An asparagine sits at the centre of a helical surface on the hemerythrin-like domain-containing protein from Geomonas, offering its amide to a binder's backbone. Two tyrosines lie to one side of it, and a cluster of acidic residues to the other.

Target sequence: MSVIEWNDSYAVGLPEIDEHHRHLLSLFDKTYQLFLEKKHRSELEEVIDELINYATYHFAVEERLMAEYRYPQRSAHQQLHASFIDRITTQQLDFYSGRTTLALELVVMLRDWILNHILEADRAFAVQIHACEPAPAEETESNQAVGVVITL

Starting nanobody, numbered sequentially rather than by an antibody scheme: EVQLQASGGGFVQPGGSLRLSCAASGYIPGFYIMGWFRQAPGKEREFVSAISTSYRGTTYYADSVKGRFTISRDNSKNTVYLQMNSLRAEDTATYYCAPAYYFRGEIRPIDEQYWGQGTQVTVSS

The two are predicted to dock like this:
Amino acid sequence: MSVIEWNDSYAVGLPEIDEHHRHLLSLFDKTYQLFLEKKHRSELEEVIDELINYATYHFAVEERLMAEYRYPQRSAHQQLHASFIDRITTQQLDFYSGRTTLALELVVMLRDWILNHILEADRAFAVQIHACEPAPAEETESNQAVGVVITL
Amino acid sequence: EVQLQASGGGFVQPGGSLRLSCAASGYIPGFYIMGWFRQAPGKEREFVSAISTSYRGTTYYADSVKGRFTISRDNSKNTVYLQMNSLRAEDTATYYCAPAYYFRGEIRPIDEQYWGQGTQVTVSS
């Protein structure tokens, strides 16, 4: 299985979202490399946890943007996010409990879902955003925790 | 809608202990890290501690609280706890709980809209 790298054709034209997508793909690549190198199981589990955690953060940002832009398909998009989380957490539990030895299936499922999500669902939203004004004034607020900034 | 309710603050002498609770009302799908943050008067909010709600249950601590504070969770109550021991005057702050994410060695809050009202901790002699 070849290593996946960012391709400019994956960009949806929203800089913050594109940054999230880049980071998700980099975490996937790290997961895949650790699997190929037969690293200790705990290192693989740690990166998979980091990937899933970042995905949930990314979904939260997207859903907030969809609310701000009153995106008509927001509810359907949220269901896609929820379905992914349900599927991946089930596979993660099977892997950690030893019911499957195939961490590769988990990694391939992550890759395929992230790419399909980027190329279809998130792109459809990005096209809508570029055609519309945001509903409320965009909020830019620094994260009040030291050294952390939250932006839309 | 999601609401996070922090409680358990109060007045305590230096060296004392308090236990904070963070209970989620409503459903918080997919959030894997719950964090504690604090804001002292005239200062910006800062990270205190966090715990992963995933199977691994990984814990994170700011250097200033390591060895004194212990974070834990009770999944049956959808609640995260912060046990604060050996309290110092500089721990005086309003404490907030919020969903968080890990990025390049740091724990960051996801979004300010999840910050509840917080709970006041005052450490004074």

All structures and outcomes here are computed, and none has been checked by experiment.

The asparagine is the target's Asn53. At the outset, the nanobody's CDR1 lies against it, CDR2 reaches target Glu45, Asp49 and Tyr96, and CDR3 covers target Tyr54 and Tyr57. Each design is compared with the parent sequence, meaning the best one so far.

## Position 107

With threonine in place of Ile107, the modelled interaction gets weaker. Neither side chain keeps a lasting contact with the target from this CDR3 position. The binder shifts, but the contacts do not explain the loss. Isoleucine stays.

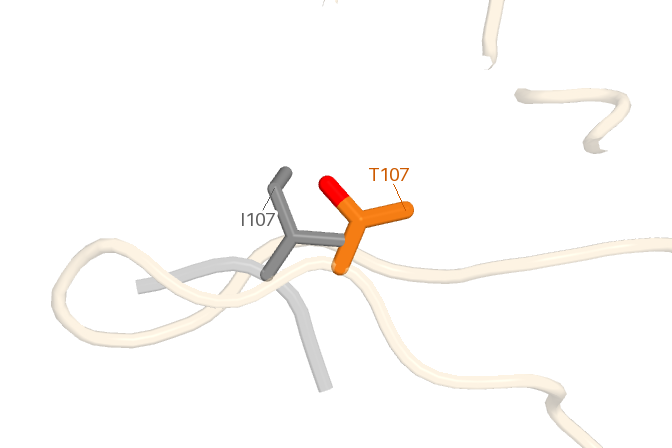
Threonine (orange) in place of Ile107 (gray), with no target residue (blue in other close-ups) near enough to draw. Here and below, any dashes link polar atoms that lie close in one sampled model; a bond that most other predictions lack is treated as absent in the text.

## Position 103

Tryptophan in place of Phe103, in CDR3, weakens the modelled interaction. Both rings rest against target His23 and Tyr54, so the larger indole finds no new partner. The pose moves, which suggests that the extra bulk is awkward to accommodate, and the swap is dropped.

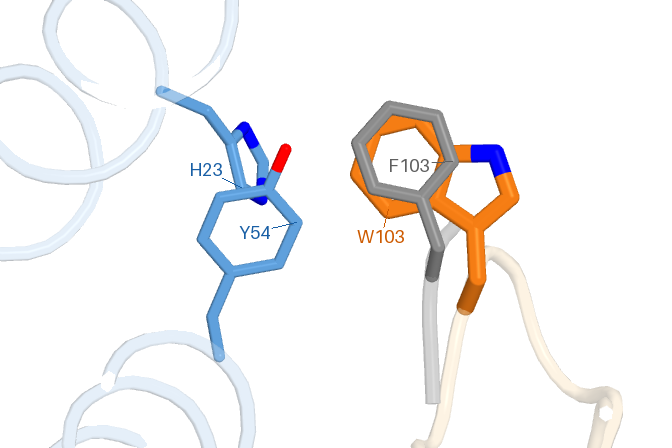
Tryptophan in place of Phe103, beside target His23 and Tyr54.

## Positions 101 and 107

Glutamine in place of Tyr101, with glycine in place of Ile107, makes the modelled interaction much weaker. Tyr101 lies against target Tyr54 and Tyr57 in the parent sequence, whereas this design cannot be placed reliably. Lost aromatic packing is a plausible cause, although glycine may also loosen CDR3. Neither swap is kept.

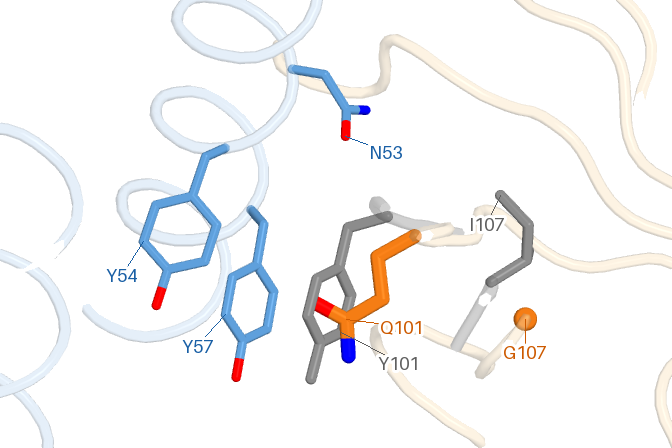
Glutamine in place of Tyr101 and glycine in place of Ile107, overlaid on the earlier pose by target Asn53, Tyr54 and Tyr57.

## Positions 31 and 32

Tryptophan in place of Phe31 and alanine in place of Tyr32 leave the modelled interaction about level. Alanine gives up the tyrosine's contacts with target Ile52, Asn53 and Thr56. As the binder shifts, position 31 leaves target Ala60 for Ile52, Thr56 and Ile85, so one CDR1 ring may be standing in for another. Binder Arg56 also loses its salt bridge to target Asp49. The parent sequence stands.

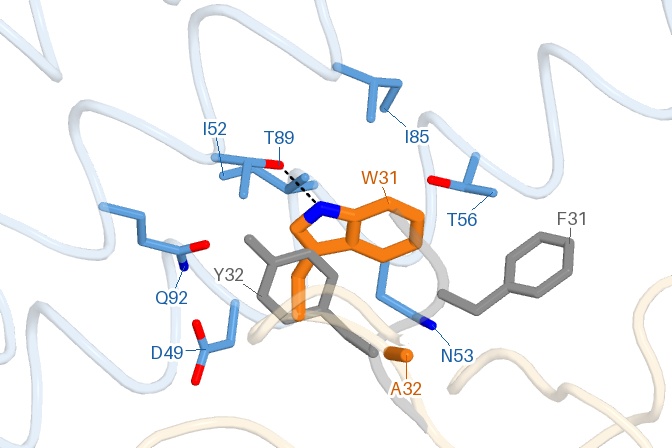
Tryptophan in place of Phe31 and alanine in place of Tyr32 near target Ile52, Thr56 and Ile85, with the old binder overlaid on the new pose.

## Position 110

With tyrosine in place of Ile110, the modelled interaction gets stronger. Isoleucine at this CDR3 position touches only target Tyr57. Tyrosine keeps that contact, hydrogen-bonds to the same residue's backbone and extends to target Ala60. Its longer reach appears to outweigh a salt bridge lost in the shifted pose, between binder Arg56 and target Glu45. This design becomes the parent sequence.

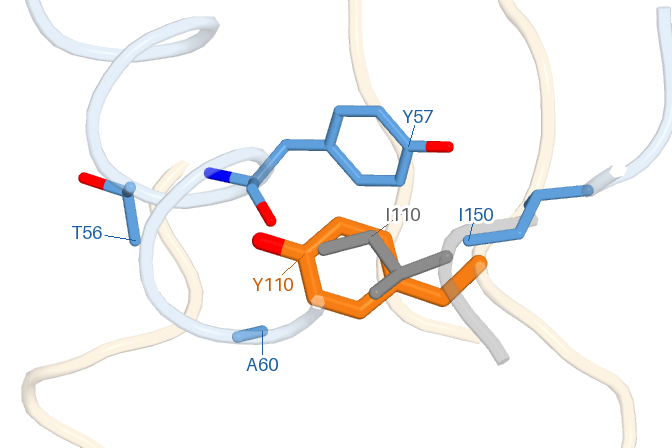
Tyrosine in place of Ile110, beside target Thr56, Tyr57 and Ala60.

## Position 113

Phenylalanine in place of Gln113 strengthens the modelled interaction. Both CDR3 side chains lie against target Arg64, and binder Tyr114 now joins in. Aromatic faces suit arginine's flat, charged guanidinium group, which may account for the gain. The swap is carried forward.

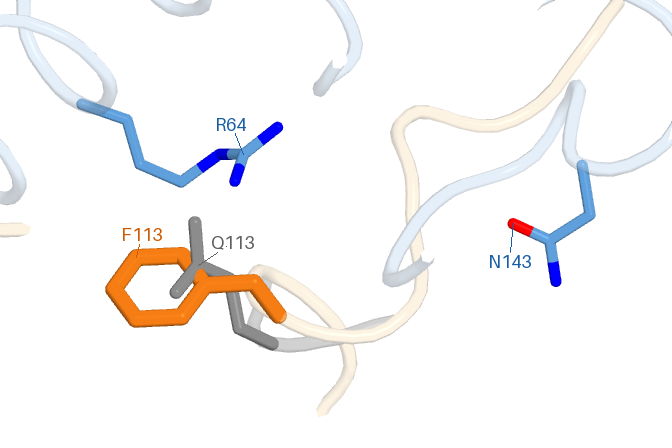
Phenylalanine in place of Gln113, with target Arg64 and Asn143.

## Position 110 again

Isoleucine in place of Tyr110 gives a weaker modelled interaction. It still touches target Tyr57, but the backbone hydrogen bond and the contact with target Ala60 disappear, and the shifted binder draws its Tyr114 away from target Arg64. The reversal agrees with the earlier comparison, and tyrosine remains.

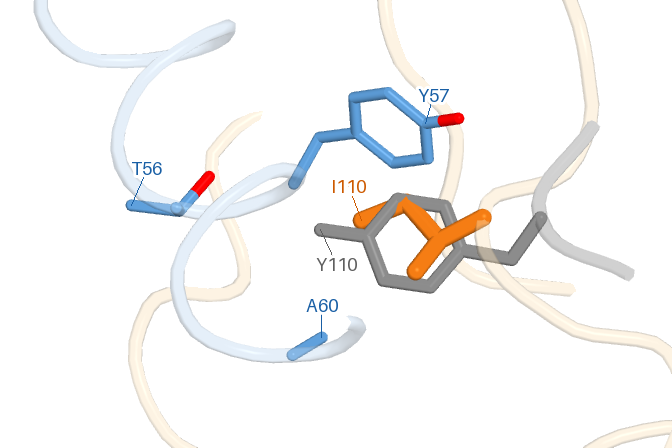
Isoleucine in place of Tyr110, beside target Thr56, Tyr57 and Ala60.

## Position 103 again

With valine in place of Phe103, the modelled interaction weakens. The short side chain meets target Tyr57 instead of His23 and Tyr54, and in the altered pose binder Ile33 leaves target Asn53. Since larger and smaller residues both fare worse, phenylalanine seems well sized for this spot, and it stays.

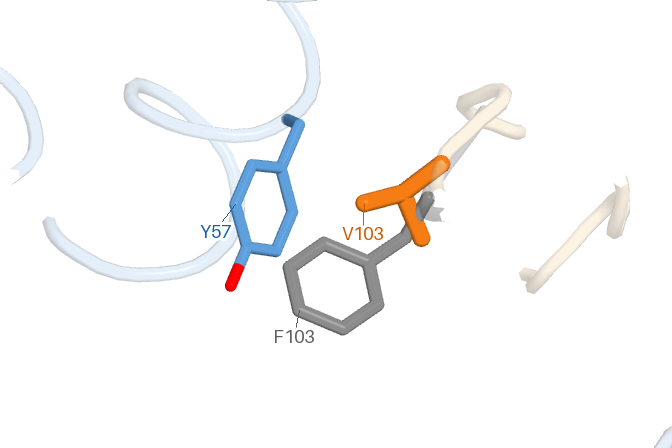
Valine in place of Phe103 near target Tyr57, with the old binder overlaid on the new pose.

## Position 56

Glycine in place of Arg56 hardly changes the modelled interaction. CDR2 loses a salt bridge to target Asp49 and a contact with target Tyr96, while the pose shifts and binder Ile33 parts from target Asn53. Salt bridges often repay little more than the cost of shedding water, which may apply here. The swap is not adopted.

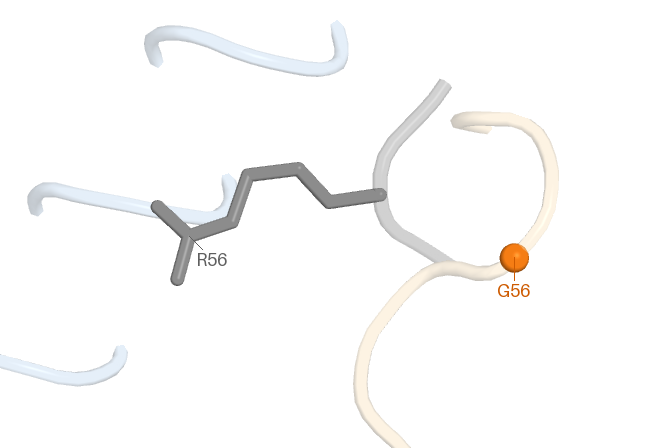
Glycine in place of Arg56, with the old binder overlaid on the new pose and no target residue close enough to draw.

## Positions 100 and 101

Tyrosine in place of Ala100 and leucine in place of Tyr101 weaken the modelled interaction sharply. In the parent sequence, Ala100's backbone hydrogen-bonds to target Asn53 and Tyr101 meets target Tyr54 and Tyr57. The new design has no trustworthy pose and is set aside. Both designs lacking Tyr101 behave this way, which points to its ring, though neither changes it alone.

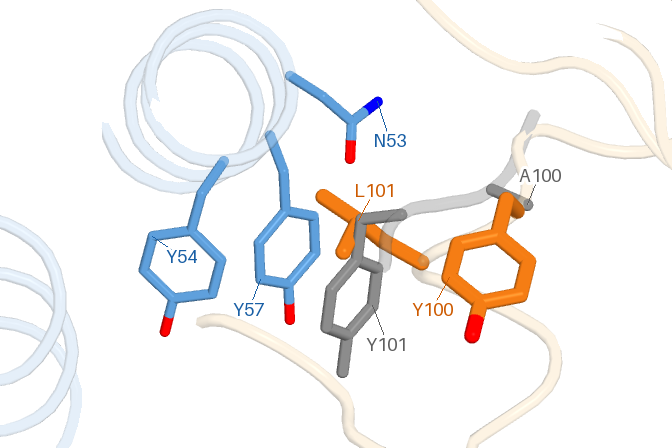
Tyrosine in place of Ala100 and leucine in place of Tyr101, overlaid on the earlier pose by target Asn53, Tyr54 and Tyr57.

## Positions 30 and 110

With serine in place of Gly30 and valine in place of Tyr110, the modelled interaction holds roughly steady. Serine settles against target Ile85, which glycine only grazes, while valine keeps just the packing against target Tyr57. Elsewhere, contacts form with target Arg64, Ala67 and Gln78, and others with Asn53 and Tyr54 lapse. The gains may offset the missing tyrosine, but the parent sequence is retained.

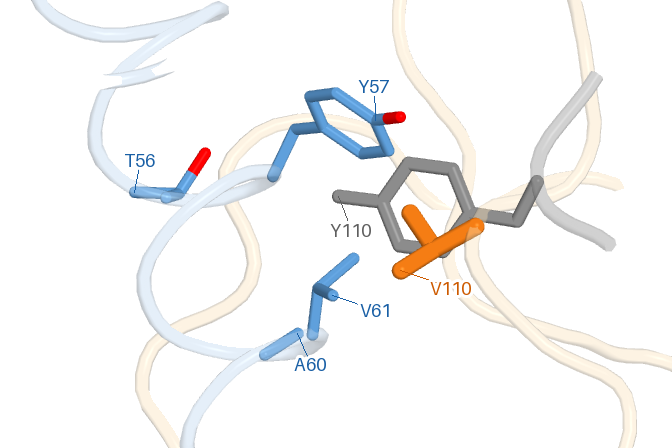
Valine in place of Tyr110, with target Thr56, Tyr57, Ala60 and Val61.

## Positions 31 and 111

Glycine in place of Phe31, together with glutamate in place of Asp111, makes the modelled interaction weaker. In the parent sequence, Phe31 now sits against target Ile52, Thr89 and Gln92, with a backbone hydrogen bond to Asn53, and Asp111 forms a salt bridge with target Arg64. Neither replacement holds a steady contact, and the binder's Phe113 and Tyr114 also leave that arginine as the pose moves. Either swap could be responsible, and both are dropped.

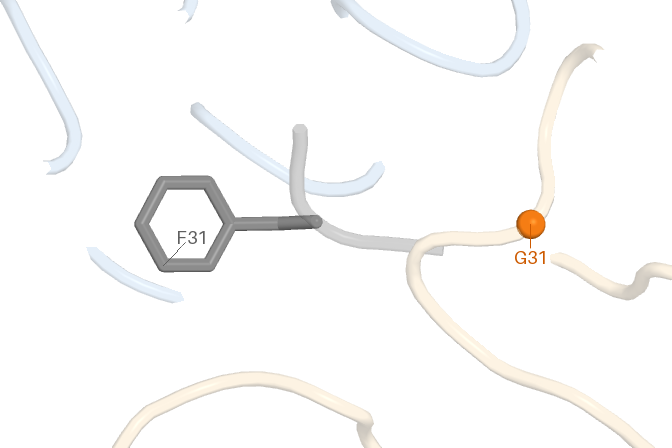
Glycine in place of Phe31, with the old binder overlaid on the new pose and no target residue within drawing range.

## Positions 31 and 112

Tyrosine in place of Phe31, together with serine in place of Glu112, makes the modelled interaction stronger. Tyrosine preserves the phenylalanine's contacts, adding a hydrogen bond to target Gln92 and a backbone one to target Thr56. Serine touches target Arg64, where glutamate had no stable partner.

Binder Asp111 trades its salt bridge for a hydrogen bond to target Tyr57, close to the like charge of target Glu16. Binder Tyr110 loses its hydrogen bond, and Phe113 its arginine contact. The gain cannot be assigned to either swap alone, and both enter the parent sequence.

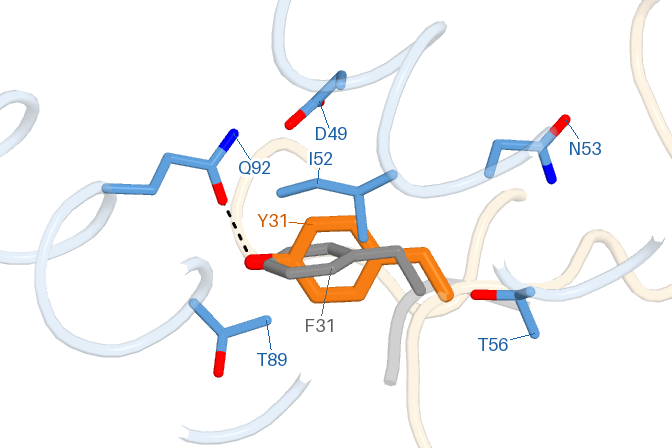
Tyrosine in place of Phe31, among target Ile52, Asn53, Thr56, Thr89 and Gln92.

## Position 55

Proline in place of Tyr55 leaves the modelled interaction much as it was. Either residue rests against target Leu93 and Tyr96, suggesting that a nonpolar surface is enough at this CDR2 position. Tyrosine is kept.

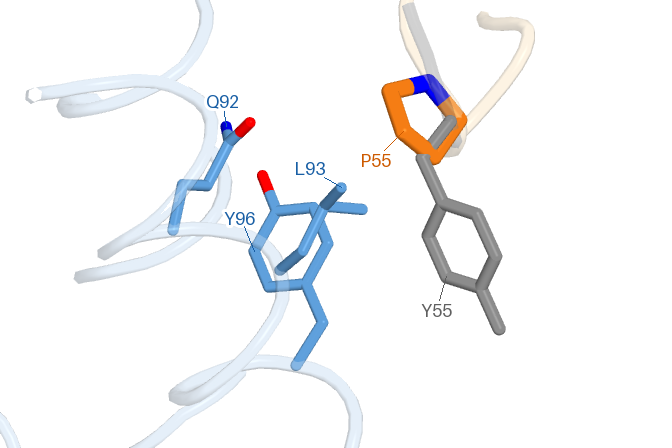
Proline in place of Tyr55, beside target Gln92, Leu93 and Tyr96.

## Position 104

With serine in place of Arg104, the modelled interaction becomes far weaker. Arginine only brushes target His23, and serine has no lasting contact, so direct contacts cannot explain so large a loss. The binder shifts, and its Tyr31 loses the backbone hydrogen bond to target Thr56. Arginine may help shape CDR3, and it stays.

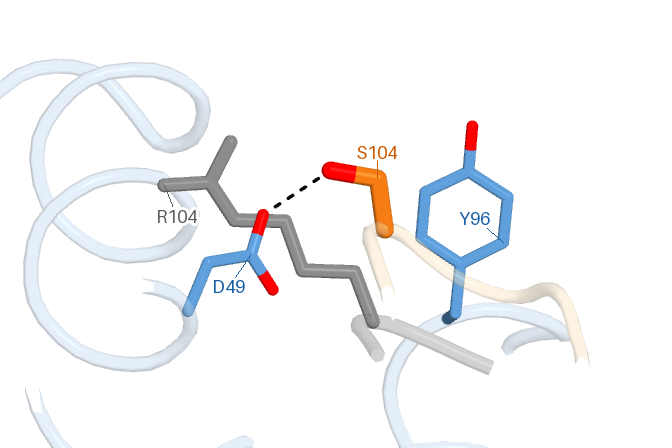
Serine in place of Arg104, with target Asp49 and Tyr96 and the old binder overlaid on the new pose.

## Positions 31 and 33

Phenylalanine in place of Tyr31 and alanine in place of Ile33 greatly weaken the modelled interaction. Position 31 loses all its steady contacts, position 33 leaves target Asn53, and in the shifted pose binder Arg56 loses its salt bridge to target Asp49. Phenylalanine packs well here in earlier designs, so the shorter residue at 33 may contribute, though it is never tested alone. Neither swap is kept.

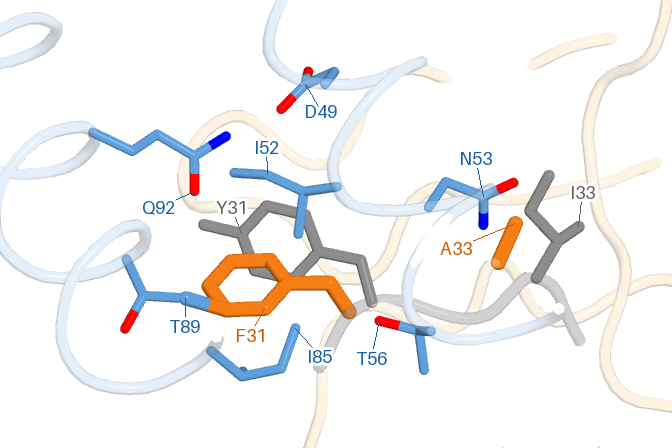
Phenylalanine in place of Tyr31 and alanine in place of Ile33, with target Ile52, Asn53, Thr56 and Gln92.

## What the target favors

The best design carries Tyr31, Tyr110, Ser112 and Phe113, and its modelled interaction is far stronger than that of the starting nanobody.

Final sequence: EVQLQASGGGFVQPGGSLRLSCAASGYIPGYYIMGWFRQAPGKEREFVSAISTSYRGTTYYADSVKGRFTISRDNSKNTVYLQMNSLRAEDTATYYCAPAYYFRGEIRPYDSFYWGQGTQVTVSS

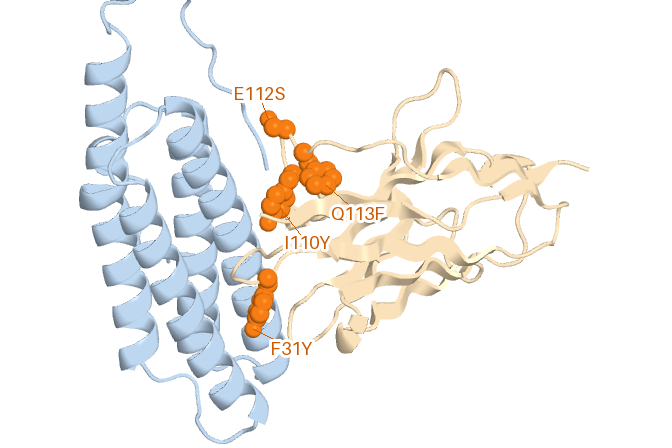
The final complex, with the target pale blue, the binder pale orange and side chains that differ from the start as orange spheres.

The predictions favor aromatic side chains around target Asn53, which takes hydrogen bonds from the binder's backbone at 31 and 102. In CDR1, that means a tyrosine at 31 lying against target Ile52, Thr89 and Gln92, with Ile33 retained nearby. In CDR3, it means Tyr101 across target Tyr54 and Tyr57, a ring of phenylalanine's size at 103, and a tyrosine at 110 that reaches target Ala60. Phenylalanine is preferred to glutamine at 113, although in the final pose it is Ser112 that touches target Arg64.

CDR2 appears more tolerant, accepting proline at 55 or glycine at 56 with little predicted change. The models argue against resizing Phe103 and, on the evidence of paired swaps, against removing the rings at 31 and 101 or trimming Ile33. They also disfavor serine at 104 and threonine at 107, even though the original residues make little or no contact with the target.